# Fitting a nanobody to a krait phospholipase

An exposed tryptophan marks this site on basic phospholipase A2 6, from the banded krait, Bungarus fasciatus. Around it lie hydrophobic side chains, positive charges and a polar loop.

Target sequence: NLYQFKNMIECAGTRTWLAYVKYGCYCGPGGTGTPLDELDRCCQTHDHCYDNAKKFGNCIPYLKTYVYTCNKPDITCTGAKGSCGRNVCDCDRAAAICFAAAPYNLANFGIDKEKHCQ

Starting nanobody (VHH): EVQLVESGGGVVQPGGSLRLSCAASGFTFSEAVLMWYRQAAGIERELIASITGPGITDYVDSVKGRFTISRDNSENTMYLQMNSLRAEDTGLYYCTADEAELPEGRLIWFEYWGQGTLVTVSS

The structures here are modelled, and every effect on binding comes from a computed interface score rather than an experiment. Numbering is sequential along each chain, not by an antibody scheme, and all replacements are in the binder.

That tryptophan, the target's Trp17, meets the binder's CDR3 loop. CDR2 faces target residues Thr14 to Thr16, while CDR1 and the framework cover the target's Leu18, Leu106 and Phe109.

## The hydrophobic patch and its charged rim

What does P54N+E104S+W109E do? The binder's Pro54 has no steady partner, its Glu104 grazes target Leu63, and its Trp109 rests against target Leu18, Val21, Lys22 and Phe109.

Result: The predicted effect is negative, and the starting design stays. The model cannot place this variant confidently. Putting a charge against a largely hydrophobic surface is a plausible cause, but W109E is not tested alone.

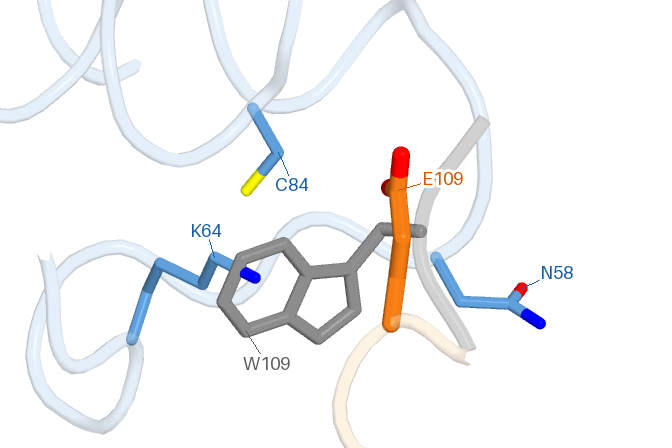
W109E with target Asn58, Lys64 and Cys84, the old binder overlaid on the new pose (old side chain gray, new orange, target blue). Throughout, dashed lines are the polar contacts of just the one model drawn; the description keeps to bonds found in a majority of the models.

The binder's Asp58 forms a salt bridge with target Arg15 and touches Tyr104 and Leu106. How does D58N fare?

Result: It is predicted to diminish binding and is dropped. No reliable pose emerges. Asparagine keeps the size of aspartate without its charge, which suggests that the salt bridge matters.

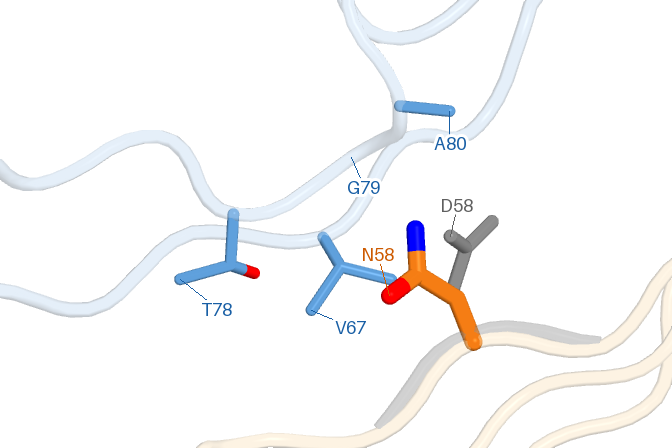
D58N with target Val67, Thr78, Gly79 and Ala80, the old binder overlaid on the new pose.

## The threonine loop and the amino terminus

The binder's Thr52 lies against target Thr16. What follows from T52D?

Result: The design is far superior by the score and becomes the best design so far. Asp52 keeps the contact and adds a hydrogen bond to the Thr16 backbone, which probably helps anchor CDR2. Elsewhere, binder Leu107 gains contact with target Val21.

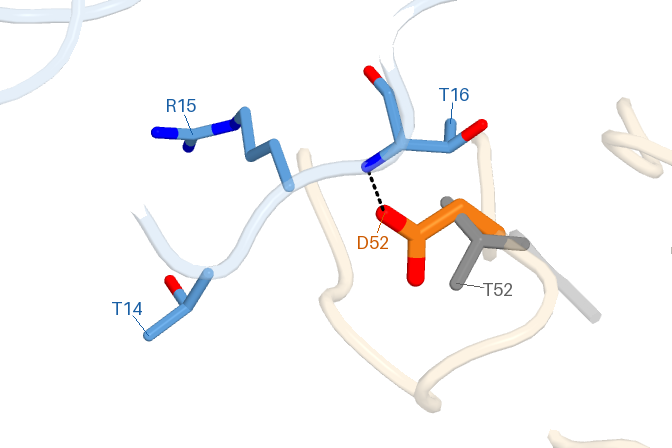
T52D with target Thr14, Arg15 and Thr16.

What about P54T+D98L+G105M? The old residues only brush the target: Pro54 at Thr14 and Thr16, Asp98 at Leu18, Lys22 and Phe109, and Gly105 at Leu2.

Result: The set is expected to help slightly and is carried forward. Thr54 remains marginal, Leu98 meets target Phe109, and Met105 reaches target Asn1, Leu2, Tyr3 and Leu63. The added packing may be partly offset as binder Trp109 trades target Leu18, Val21 and Phe109 for Pro29.

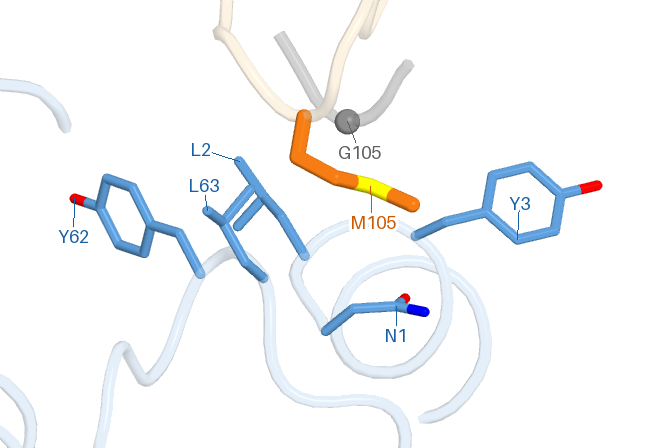
G105M with target Asn1, Leu2, Tyr3, Tyr62 and Leu63.

## Around the target's Leu18

The binder's Val33 touches target Leu18. What does one more carbon, in V33L, do?

Result: It is predicted to boost binding and is kept. Leu33 spans target Leu18 and Phe109, although binder Leu98 loses its contact with the latter. Longer reach is the likely advantage.

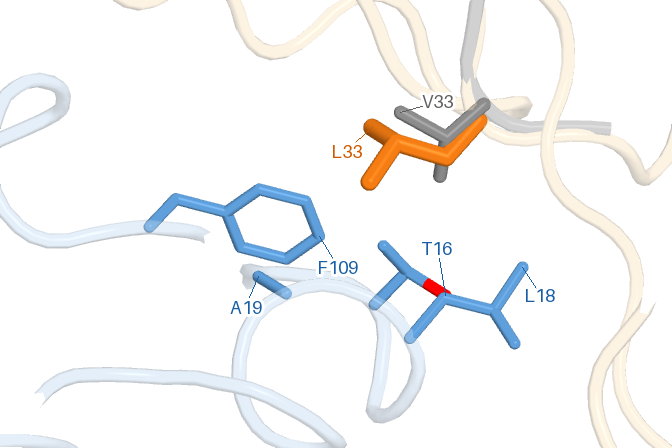
V33L with target Thr16, Leu18, Ala19 and Phe109.

And L33I+D58F+E111D? Leu33 covers target Leu18 and Phe109, while the binder's Asp58 and Glu111 pair with target Arg15 and Lys22, respectively.

Result: The predicted effect is strongly negative, so the best design so far stands. The binder's placement becomes uncertain. Removing one acid and shortening another could disrupt both salt bridges, though the altered branching at 33 may also contribute.

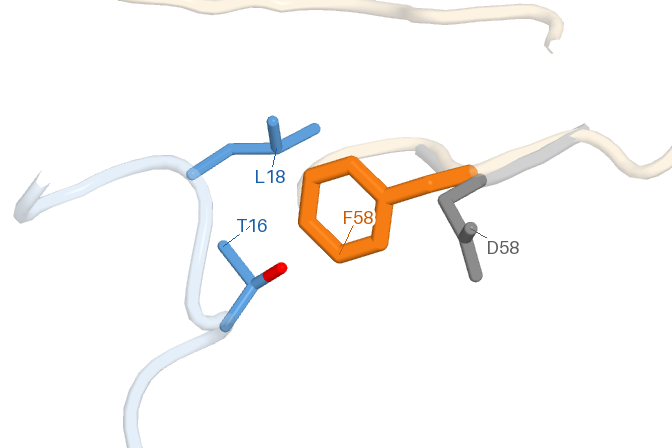
D58F with target Thr16 and Leu18, the old binder overlaid on the new pose.

## The flanks of the site

The binder's Met105 now contacts target Asn1, Leu2, Tyr3, Tyr62 and Leu63. How does M105Q compare?

Result: Predicted binding is essentially unchanged, and methionine stays. Gln105 touches only Asn1 and Leu2, so the wider packing appears dispensable.

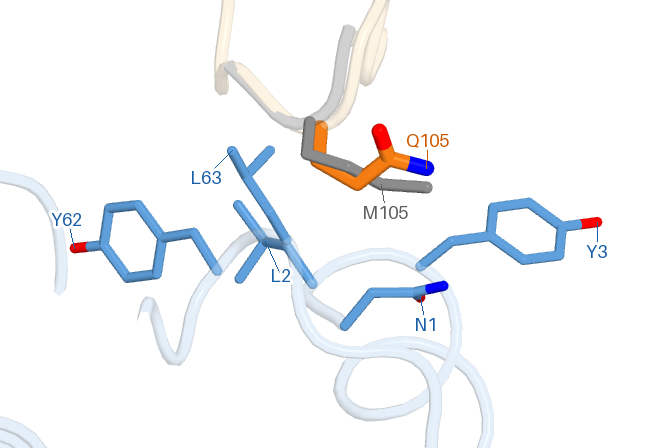
M105Q with target Asn1, Leu2, Tyr3, Tyr62 and Leu63.

What happens with D52Y+I56T+L98I? Asp52 bonds to the target's Thr16 backbone, Ile56 leans on target Thr14 and Arg15, and Leu98 skims target Leu18, Val21 and Phe109.

Result: Slightly more likely to bind, by the model, this becomes the best design so far. Tyr52 gives up the hydrogen bond but lies along target Arg15, Thr16 and Ala19, and Ile98 meets Phe109. The binder's Thr56 and Thr54 both bond to the target's Thr14 backbone, perhaps supplying an alternative anchor. No single replacement can take the credit.

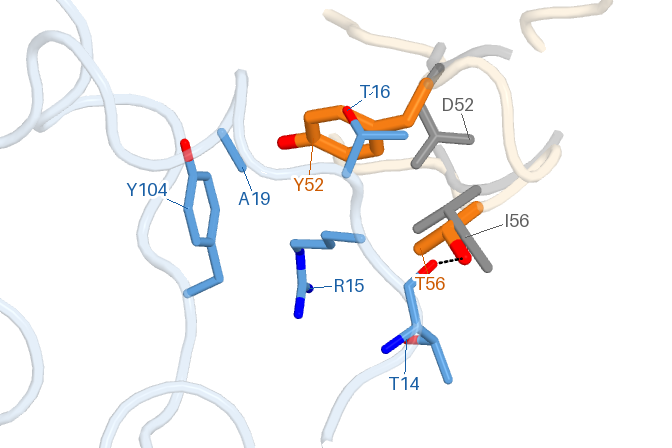
D52Y+I56T with target Thr14, Arg15, Thr16, Ala19 and Tyr104.

## Across the target's Phe109 and Trp17

With binder Leu33 still against target Leu18 and Phe109, what does the reversal L33V do?

Result: The score is about level, and leucine is retained. Val33 loses Phe109, while binder Ser50 and Trp109 pick up target Leu106 and Val21. These gains, or binder Ile98 now covering Phe109, may explain why length matters less here.

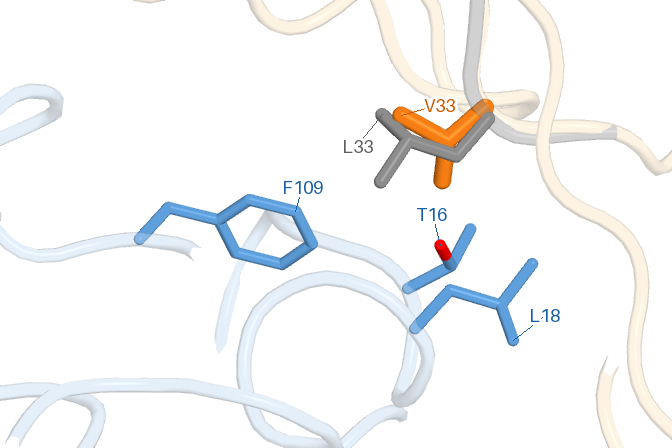
L33V with target Thr16, Leu18 and Phe109.

How does S50W+M105Y+L107Q fare? Ser50 hardly reaches target Leu106, Met105 covers the target's amino terminus, Tyr62 and Leu63, and Leu107 sits on target Trp17, Val21 and Pro29.

Result: It is expected to hurt greatly and is set aside. Trp50 meets target Ala19, Tyr104 and Phe109, but binder Leu33 and Met35 lose Phe109. Tyr105 keeps only target Asn1 and Tyr3, and Gln107 loses Pro29. Crowding and poorer hydrophobic packing may outweigh new hydrogen bonds from binder Tyr52 to the target backbone.

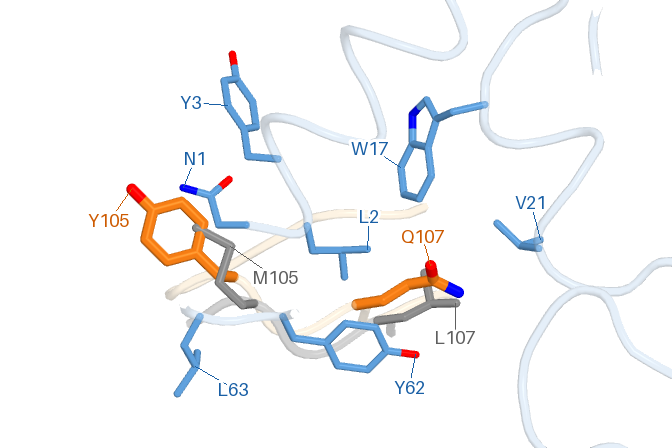
M105Y+L107Q with target Asn1, Tyr3, Trp17, Val21 and their neighbours.

## The surfaces under CDR2 and CDR3

The binder's Tyr52 lies along target Arg15, Thr16 and Ala19. What comes of Y52Q?

Result: The predicted effect is neutral, and tyrosine remains. Gln52 touches Arg15 and hydrogen-bonds to both the backbone and side chain of Thr16. Polar bonding apparently substitutes for aromatic packing.

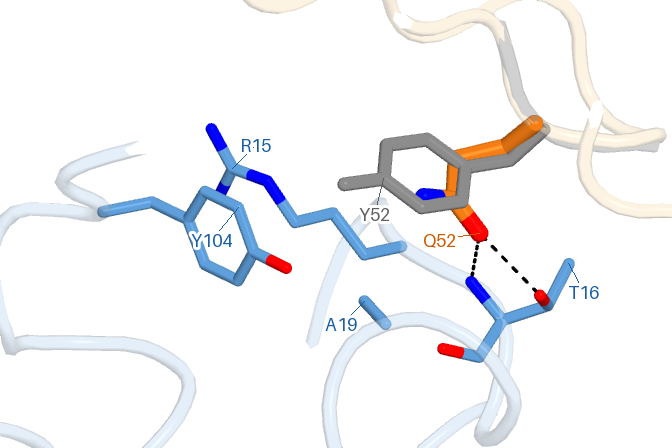
Y52Q with target Arg15, Thr16, Ala19 and Tyr104.

What of A100V+M105G+W109M? Ala100 touches target Trp17, Met105 covers the target's amino terminus, Tyr62 and Leu63, and Trp109 meets target Lys22 and Pro29.

Result: This design is inferior by the score and is not kept. Val100 adds target Leu18 and Met109 contacts Val21 and Lys22, but Gly105 makes only faint contact, and binder Leu107 leaves target Trp17 and Pro29. Looser CDR3 packing seems responsible, with no replacement singled out.

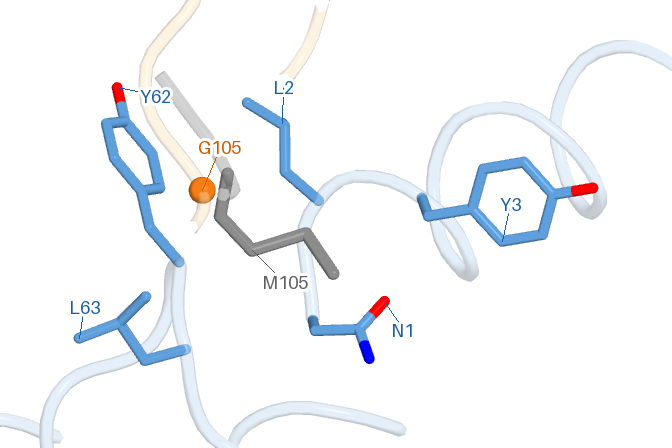
M105G with target Asn1, Leu2, Tyr3, Tyr62 and Leu63.

The binder's Ile98 rests on target Phe109. What does I98V do?

Result: Modelled binding hardly shifts, and isoleucine stays. Val98 only grazes target Leu18, and binder Glu111 loses its salt bridge. In possible compensation, binder Trp109 swaps target Pro29 for Val21 and Phe109, and the binder's Leu102 backbone bonds to target Tyr3.

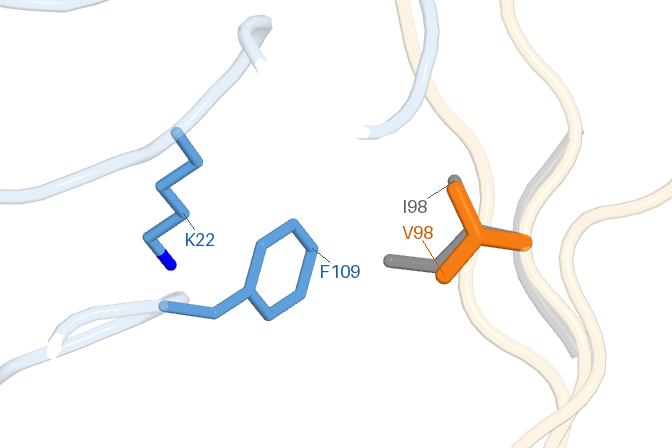
I98V with target Lys22 and Phe109.

The binder's Thr56 bonds to the target's Thr14 backbone and touches Arg15. How does T56Y compare?

Result: The two are about equal by the score, so threonine is kept. Tyr56 lies against both target residues, and its broad ring may make up for the backbone bonds lost from binder positions 54 and 56.

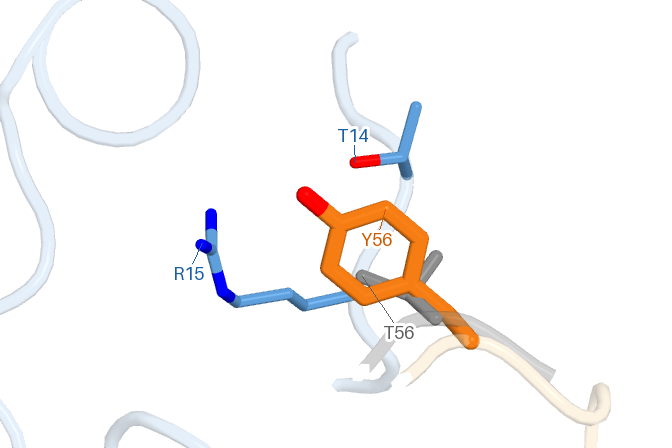
T56Y with target Thr14 and Arg15.

## The whole interface

The best design overall carries V33L+T52Y+P54T+I56T+D98I+G105M and is far superior to the start by the score.

Its sequence: EVQLVESGGGVVQPGGSLRLSCAASGFTFSEALLMWYRQAAGIERELIASIYGTGTTDYVDSVKGRFTISRDNSENTMYLQMNSLRAEDTGLYYCTAIEAELPEMRLIWFEYWGQGTLVTVSS

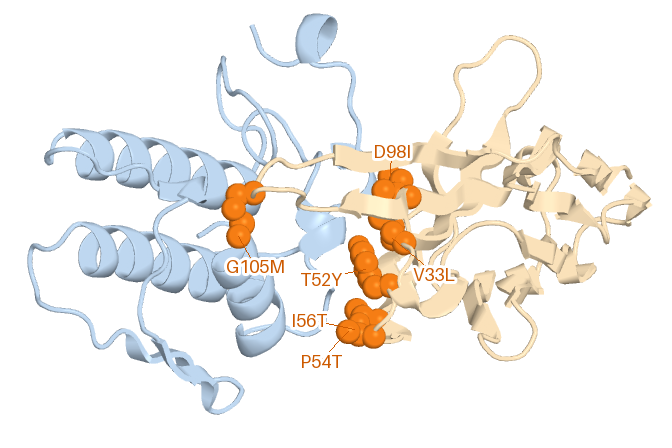
The final complex, target pale blue and binder pale orange, with side chains that differ from the start as orange spheres.

What does this target want? The predictions favor an acid at binder position 58, facing target Arg15, and a CDR2 that holds the Thr14 to Thr16 stretch through backbone hydrogen bonds or broad packing. Aspartate, tyrosine or glutamine serves at 52, and threonine or tyrosine at 56.

They also favor hydrophobic side chains at binder positions 33, 35, 47 and 98 around target Phe109, and at 100, 102 and 107 around target Trp17, though 35, 47 and 102 are never varied. A long, flexible side chain suits binder position 105, and tryptophan suits 109. At the rim, binder Glu44 and Glu111 pair with target Lys115 and Lys22.

The clearest thing to avoid is neutralizing binder position 58. Combined replacements also argue, less certainly, against bulk at 50, a polar residue at 107, an acid at 109 and stripping side chains from CDR3.